# Substitutions in an antibody Fv against Veillonellaceae methylmalonyl-CoA mutase

Target, methylmalonyl-CoA mutase from Veillonellaceae (possibly a single domain): MALDPKTKETVREEALRLSKEFAELDGRRPRVLLIEMENDLESDREERKLSANALADSGWDVDVSPSQQPEDAAKGAADNDVHFVFYTTTGDARGKNAVALSRALALYGRDDILIAVHQVPPEEKESLFRYGILCAFPKDYDYLQASLTMLRILIAREKQEMEEDDAY

Starting Fv: VH: EVQLVQSGAEVKKPGSSVKVSCKASGGSLLYYLISWVRQAPGQGLEWMGAISPFQDLINYAQKFQGRVTITADESTSTAYMELSSLRSEDTAVYYCARRLLWNKVLQYWGQGTLVTVSS VL: NFMLTQPHSVSESPGKTVTISCTRSSGNIRIYGVQWYQQRPGSAPTTVIYENNRRPSGVPDRFSGSIDSSSNSASLTISGLKTEDEADYYCQSLSSDGSHHVFGGGTKLTVL

Computed backbone of the complex, before any changes:
Amino acid sequence: MALDPKTKETVREEALRLSKEFAELDGRRPRVLLIEMENDLESDREERKLSANALADSGWDVDVSPSQQPEDAAKGAADNDVHFVFYTTTGDARGKNAVALSRALALYGRDDILIAVHQVPPEEKESLFRYGILCAFPKDYDYLQASLTMLRILIAREKQEMEEDDAY
Amino acid sequence: EVQLVQSGAEVKKPGSSVKVSCKASGGSLLYYLISWVRQAPGQGLEWMGAISPFQDLINYAQKFQGRVTITADESTSTAYMELSSLRSEDTAVYYCARRLLWNKVLQYWGQGTLVTVSS
Amino acid sequence: NFMLTQPHSVSESPGKTVTISCTRSSGNIRIYGVQWYQQRPGSAPTTVIYENNRRPSGVPDRFSGSIDSSSNSASLTISGLKTEDEADYYCQSLSSDGSHHVFGGGTKLTVL
Repeated sequence: MALDPKTKETVREEALRLSKEFAELDGRRPRVLLIEMENDLESDREERKLSANALADSGWDVDVSPSQQPEDAAKGAADNDVHFVFYTTTGDARGKNAVALSRALALYGRDDILIAVHQVPPEEKESLFRYGILCAFPKDYDYLQASLTMLRILIAREKQEMEEDDAY
Repeated sequence: EVQLVQSGAEVKKPGSSVKVSCKASGGSLLYYLISWVRQAPGQGLEWMGAISPFQDLINYAQKFQGRVTITADESTSTAYMELSSLRSEDTAVYYCARRLLWNKVLQYWGQGTLVTVSS
Repeated sequence: NFMLTQPHSVSESPGKTVTISCTRSSGNIRIYGVQWYQQRPGSAPTTVIYENNRRPSGVPDRFSGSIDSSSNSASLTISGLKTEDEADYYCQSLSSDGSHHVFGGGTKLTVL
């Protein structure tokens, strides 16, 4: 899903605008933890680098974790108080690791931290969604477009939470 | 208060279809999971399926696969469940329920729609 | 396929504690998670416990949930029982492949 250069610039500009809007609503910039699991492939590190650059260029504060277990990644996400965790891998343990991460976040009382997974084969998408992974991006999905989607979710959540608080 | 308002009760003949609507007050369905659950008289709750517009995901319970169609219309903030080839065993109260994708609780239920299937 | 088995009914006196069990026939109940719903007569269900042991806002802290891995079961515990707690209670869990939700048969709680 490669975007042409003019579309990429338009997406980047909109993401930067949404990042500023989110910061006004939340009181801080959107923050993402890019994770790696011990059994991930070496080639996945290049994709993680590309995603880090795209997220940083589109208005995120980006943290990168070391190679570790899902439970350690959950602790890092909680300690850094991130809004999202971003996991890109072509490895076979993708689903298992993402689910383990989701459960570990819940154990830390941080199920408010959202999870996005990239390079998801079409047949794995439904399983990930059922286990609470919010975003499952296919292989070659543009990282700026993923950033924009993630920012739209964060803003929608902020606005919905403000509406629910007003109701109570 | 968040409300899901369902269409009114229906009486149907065996072999026909029913389409129940579920309208959300106050906005878009984009970031919601909308589930359909039924309850036959004197029986427990039975999950039928769900739709997530944002995730482009529709799931059906195996028991209803091939007979149930779940859709959502974002412009009217309305979800629909259609059940075909009705039998007397399909007599039940049909509920819709919704949650935000980032909220893992089925917090808001519609009032229920009684569907009676009789000859 | 799996079943969630609940007792058909339980009863207890006001002020006492009642526990309603929910046993999963296959698959680790802790992993797939358990929700608990309360349904008063003539009303739609409401959530009292989600993700095994968490309470939605507005649910009194006398409602609690727990998991017993050795018996592959969940429990809803209601302490300080009140007459308003008289209702049907359903557990619910995710299917082993994650494709759908399965409900228990329901438990009628009577407060005598």

In the starting model, the heavy chain covered a helical face of the target carrying T149, I153, A156, R157 and Q160, along with a neighboring patch of E126, F129, L134 and C135. The light chain's CDR-L2 sat by target D111.

Antibody residues are labeled heavy or light, and numbering is sequential along each chain, not by an antibody scheme. All structures and binding effects were computed from modeled interfaces, not measured. Each candidate was compared with the parent sequence, meaning the best design up to that point.

## 1. Heavy W102L

Swapped into the parent sequence, heavy W102L severely impaired predicted binding. In CDR-H3, the tryptophan had rested against target I153, A156, R157 and Q160. The leucine variant could not be placed reliably, so its contacts were unknown. Leucine was probably too small to cover the helix as the broad indole had, and tryptophan stayed.

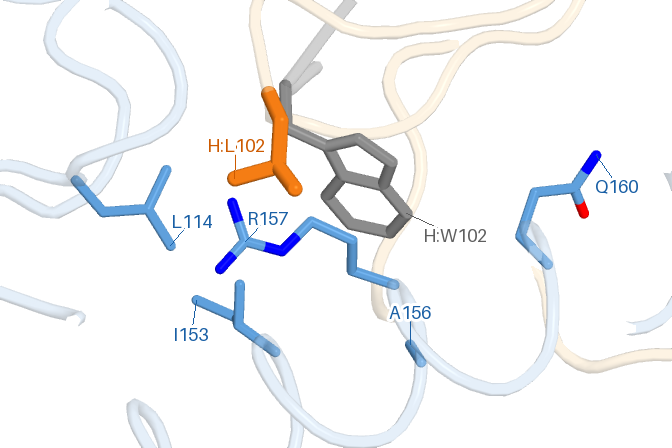
Heavy W102L, with the old side chain in gray, the new one in orange, and target L114, I153, A156, R157 and Q160 in blue. Here and below, any dashes link polar atoms that lie close in one sampled model; some don't hold up in repeat predictions, and the text doesn't count them.

## 2. Heavy Q55I

For heavy Q55I, predicted binding went down sharply. This CDR-H2 glutamine had leaned on target F129 and hydrogen-bonded to the backbone of target L134. An isoleucine side chain cannot make that bond, although without a dependable pose the cause remained uncertain. The substitution was dropped.

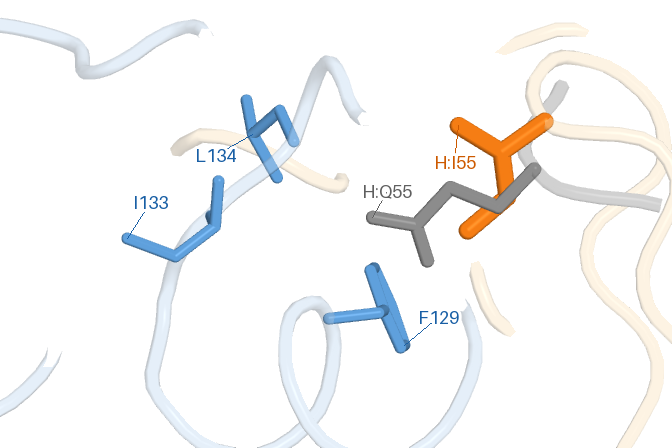
Heavy Q55I beside target F129, I133 and L134.

## 3. Light G98T

The model's output for light G98T was greatly improved binding. The CDR-L3 glycine had only grazed target R130. Threonine packed against that arginine and hydrogen-bonded to its backbone, including through its own main chain.

The pose also shifted. Heavy Y32 gained a hydrogen bond to target Q160, heavy K104 formed a salt bridge with target D111, and light I31 met target L107. Light E51 no longer held its negative charge close to target D111. The benefit probably reflected this wider reseating as well as the local bonds. The candidate became the parent sequence.

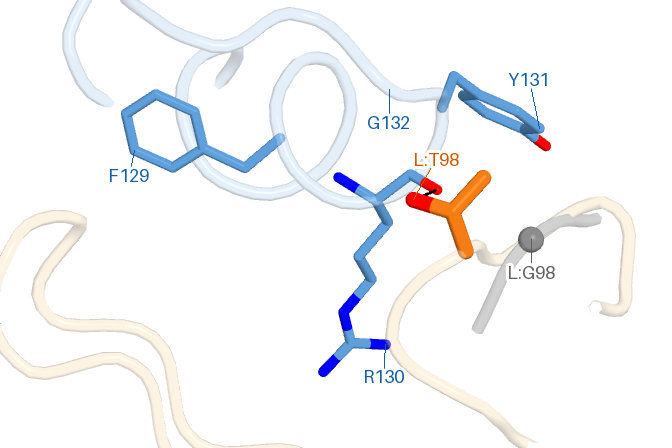
Light G98T near target F129, R130, Y131 and G132, with the old binder overlaid on the new pose.

## 4. Light R54K

With light R54K, the modeled complex seemed more tightly bound. This CDR-L2 arginine had paired with target D111 in the starting design, but it had no persistent contact in the current parent sequence. Neither did lysine, so the contacts did not explain the gain. The substitution was carried forward.

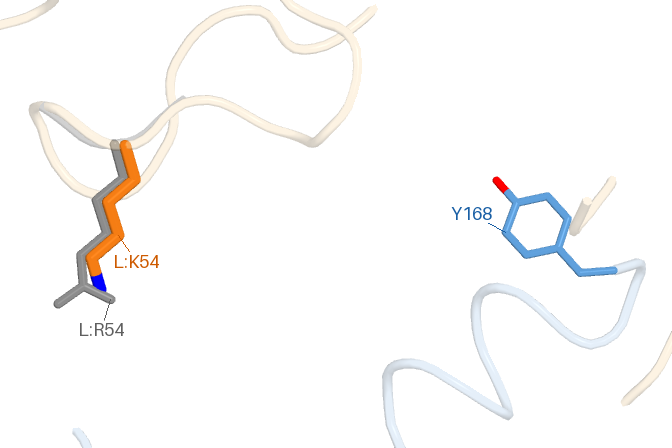
Light R54K with target Y168.

## 5. Light D97Q

The interface after light D97Q was predicted to be about as stable as before. In CDR-L3, glutamine gave up the aspartate's salt bridge to target R130 but still lay against that residue and also reached target Y131. Heavy Q107 picked up packing with target E164, as did light S57 with target Y168. These additions may have offset the lost charge pair. The parent sequence was retained.

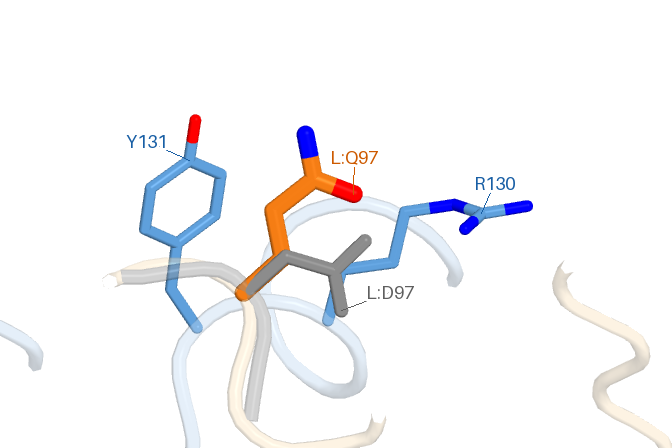
Light D97Q next to target R130 and Y131.

## 6. Heavy W102L + heavy Y108H

Once heavy W102L + heavy Y108H was introduced, the Fv was expected to bind far more loosely. The tryptophan had covered target I153, A156 and R157, while the tyrosine, also in CDR-H3, had touched target E164. No trustworthy pose emerged. Given candidate 1, losing the tryptophan was the likely cause, but the histidine's effect could not be separated. Neither substitution was kept.

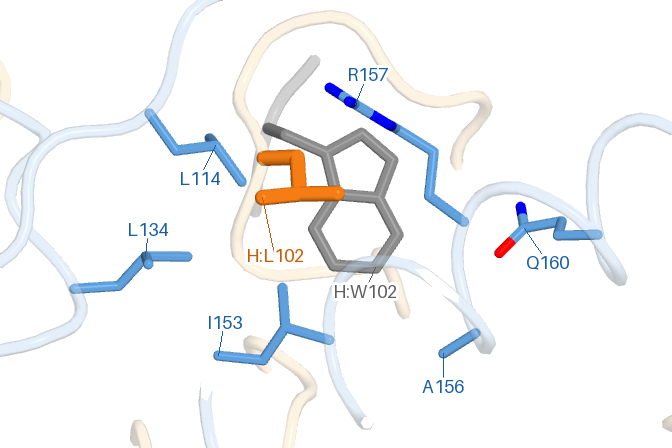
Heavy W102L among target L114, L134, I153, A156, R157 and Q160.

## 7. Heavy Y31V + heavy I58L

Placed in the parent sequence, heavy Y31V + heavy I58L greatly weakened computed binding. The CDR-H1 tyrosine had packed against target I153 and A156, whereas valine made no lasting contact. In CDR-H2, the isoleucine had skimmed target E126 and R130, and the leucine made a backbone hydrogen bond to target E126.

Heavy L33 and L57 gained contact with target F129, and heavy D56 formed a salt bridge with target K125. Meanwhile, heavy F54 left target C135 and heavy L57 left target R130. Removing an aromatic ring from the helix plausibly outweighed the gains, though neither substitution was tested alone. Both were discarded.

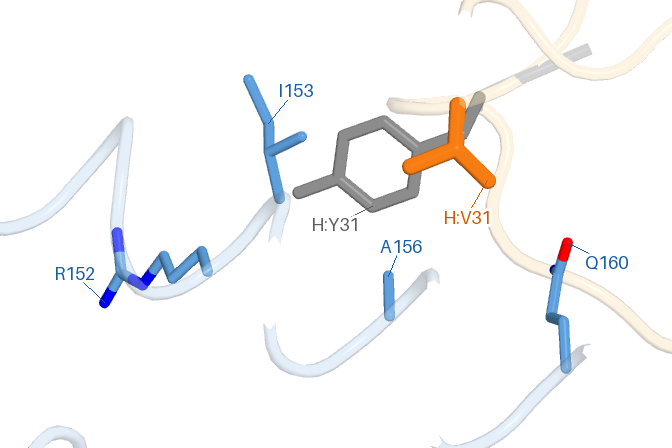
Heavy Y31V facing target R152, I153, A156 and Q160.

## 8. Heavy Q55L

For heavy Q55L, predicted binding essentially stayed put. Glutamine had been hydrogen-bonding to the backbone of target I133 and L134. Leucine lost those bonds, kept the contact with target F129 and added packing against target L134. Light T98 also reached target Y131, while heavy Y31 lost target I153 and heavy F54 lost target C135. Nonpolar packing could apparently stand in for the polar bonds, but with no clear advantage, glutamine remained.

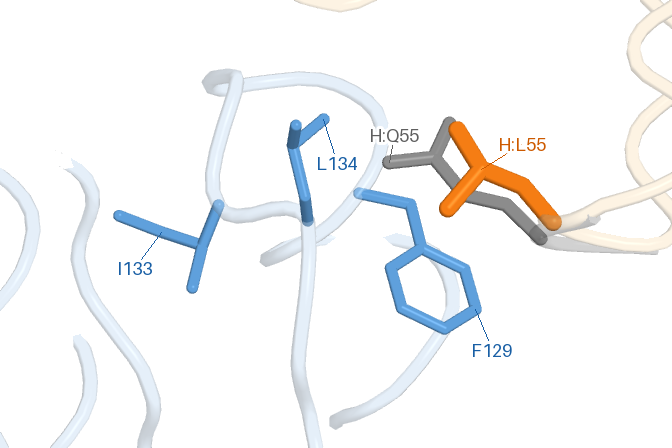
Heavy Q55L alongside target F129, I133 and L134.

## 9. Heavy D56G + heavy N103K

The model returned improved binding for heavy D56G + heavy N103K. Neither position, in CDR-H2 and CDR-H3 respectively, touched the target consistently before or after, so the contacts offered no explanation. Extra loop freedom or a more positive charge near an acidic target might have helped, but neither substitution could be credited alone. Both entered the parent sequence.

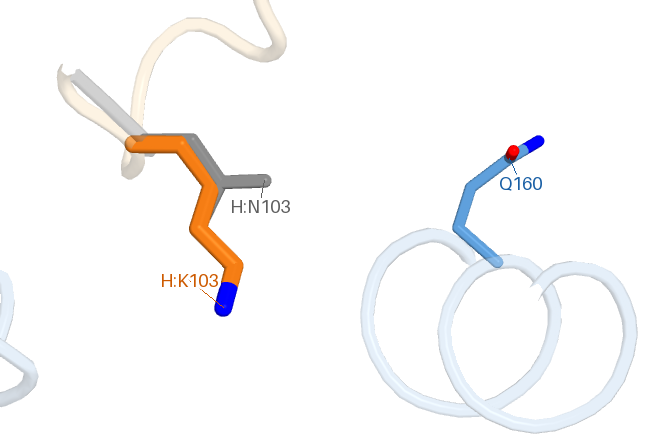
Heavy N103K with target Q160.

## 10. Heavy N59W

With heavy N59W, the modeled complex seemed more loosely bound. The CDR-H2 asparagine had packed against target R130 and hydrogen-bonded to it, whereas tryptophan merely brushed target E126 and R130. Heavy Q55 also lost its bond to the target I133 backbone, and heavy L57 came away from target R130. The bulky ring seemed poorly suited to this polar spot and was not kept.

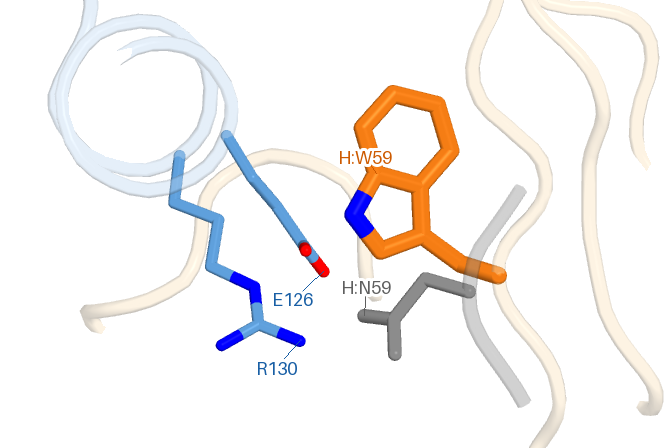
Heavy N59W near target E126 and R130.

## 11. Light N53S + light T98P

The interface after light N53S + light T98P was predicted to be less stable. The CDR-L2 position had no regular target contact with either residue. Proline packed against target R130 and G132 but lost the threonine's hydrogen bonds. Heavy L57 also lost target R130, while heavy Q107 gained packing with target Y168. Proline has neither a backbone NH nor a hydroxyl, making it the likelier cause, although it was not tested separately. The pair was rejected.

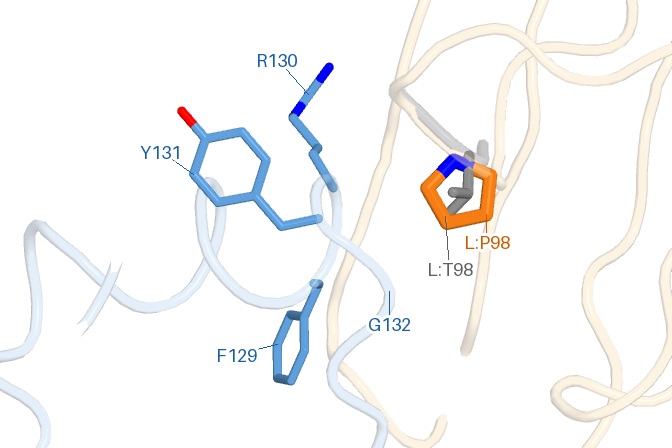
Light T98P beside target F129, R130, Y131 and G132.

## 12. Heavy L100N + light S96F

Once heavy L100N + light S96F was in place, the Fv was expected to bind much as before. In CDR-H3, leucine's packing against target Q160 gave way to an asparagine hydrogen bond with target E164, which also gained a salt bridge from heavy K103. This may have been an even trade. The CDR-L3 phenylalanine, like serine, only skimmed target R103, R130 and Y131. The parent sequence stood.

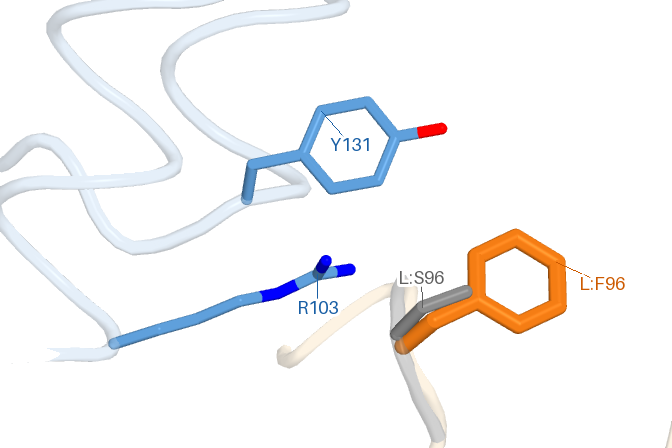
Light S96F with target R103 and Y131.

## 13. Heavy P53L

Swapped into the parent sequence, heavy P53L made little difference to predicted binding. Neither residue at this CDR-H2 position engaged the target steadily, and the loop apparently did not depend on proline's rigidity. The substitution was not adopted.

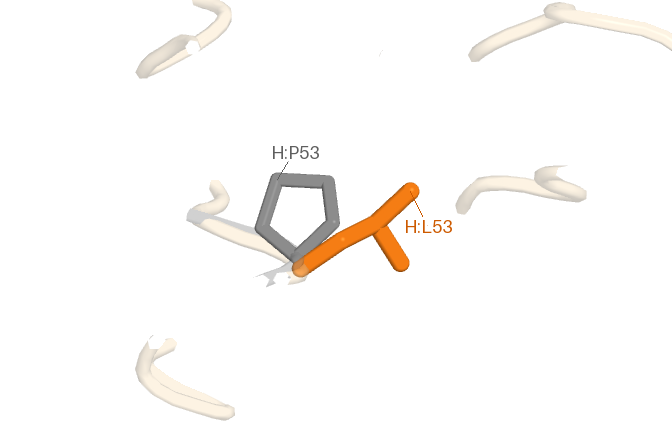
Heavy P53L, with no target residue close enough to be drawn.

## 14. Heavy Q55I

For heavy Q55I in the updated parent sequence, predicted binding went down. Isoleucine still touched target F129 but lost the bonds to the target I133 and L134 backbone. New hydrogen bonds from heavy Q107 to target E164 and from light T98 to the target F129 backbone did not make up the difference. Unlike leucine in candidate 8, isoleucine gained no packing with target L134, perhaps because of its beta-branched shape. Glutamine stayed.

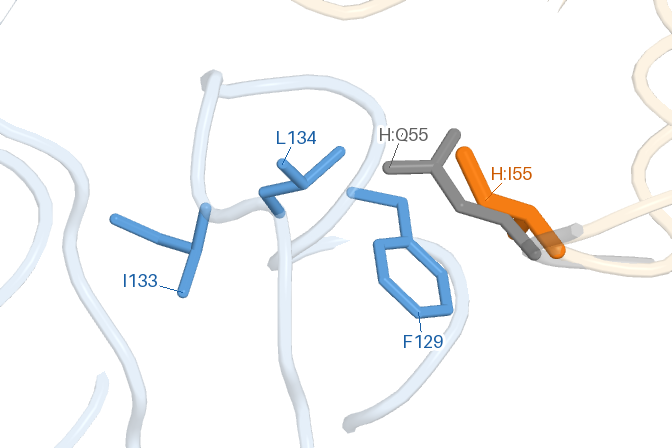
Heavy Q55I next to target F129, I133 and L134.

## 15. Heavy L57F

The model reported roughly unaltered binding for heavy L57F. In CDR-H2, phenylalanine preserved leucine's contacts with target E126 and R130 and extended to target F129. Heavy N59, however, stopped packing against target R130, which may have canceled any benefit. Leucine was retained.

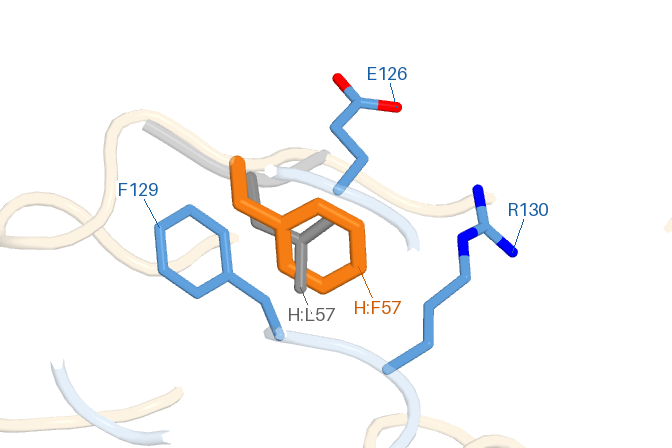
Heavy L57F against target E126, F129 and R130.

## The best design and what this target wants

Candidate 9 was the best overall, carrying heavy D56G + heavy N103K + light R54K + light G98T. Its interface was modeled with confidence, and its predicted binding was far better than that of the starting Fv.

Final Fv: VH: EVQLVQSGAEVKKPGSSVKVSCKASGGSLLYYLISWVRQAPGQGLEWMGAISPFQGLINYAQKFQGRVTITADESTSTAYMELSSLRSEDTAVYYCARRLLWKKVLQYWGQGTLVTVSS VL: NFMLTQPHSVSESPGKTVTISCTRSSGNIRIYGVQWYQQRPGSAPTTVIYENNKRPSGVPDRFSGSIDSSSNSASLTISGLKTEDEADYYCQSLSSDTSHHVFGGGTKLTVL

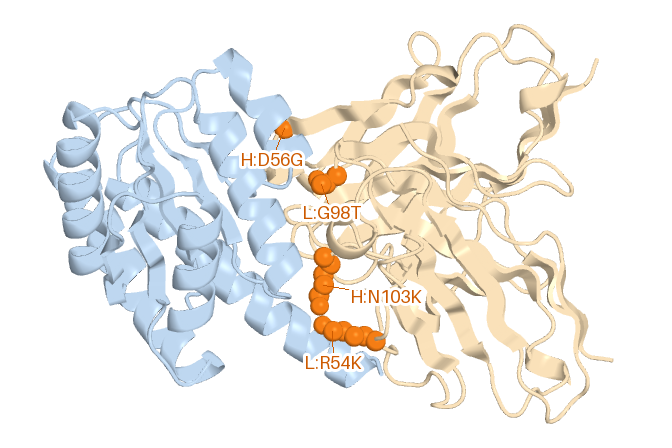
The whole final complex, with the target in pale blue, the binder in pale orange, and side chains that differ from the start as orange spheres.

The predictions favored aromatic cover around target I153 and A156, most clearly from heavy W102 and probably from heavy Y31, with heavy F54 packed alongside. At target R130 they favored compact hydrogen-bonding residues, namely light T98 and heavy N59. Heavy position 55 appeared to need a hold on target L134, through either glutamine's hydrogen bonding or leucine's packing. Heavy K104 supplied a positive partner for target D111.

Light K54 and the heavy G56 + K103 pair were also favored, for reasons the contacts did not reveal. Light D97Q, heavy P53L, heavy L57F and heavy L100N + light S96F were tolerated without clear gain. The predictions argued against shrinking the aromatics on the helix, placing isoleucine at heavy 55 or tryptophan at heavy 59, and giving up the hydrogen bonds at light 98.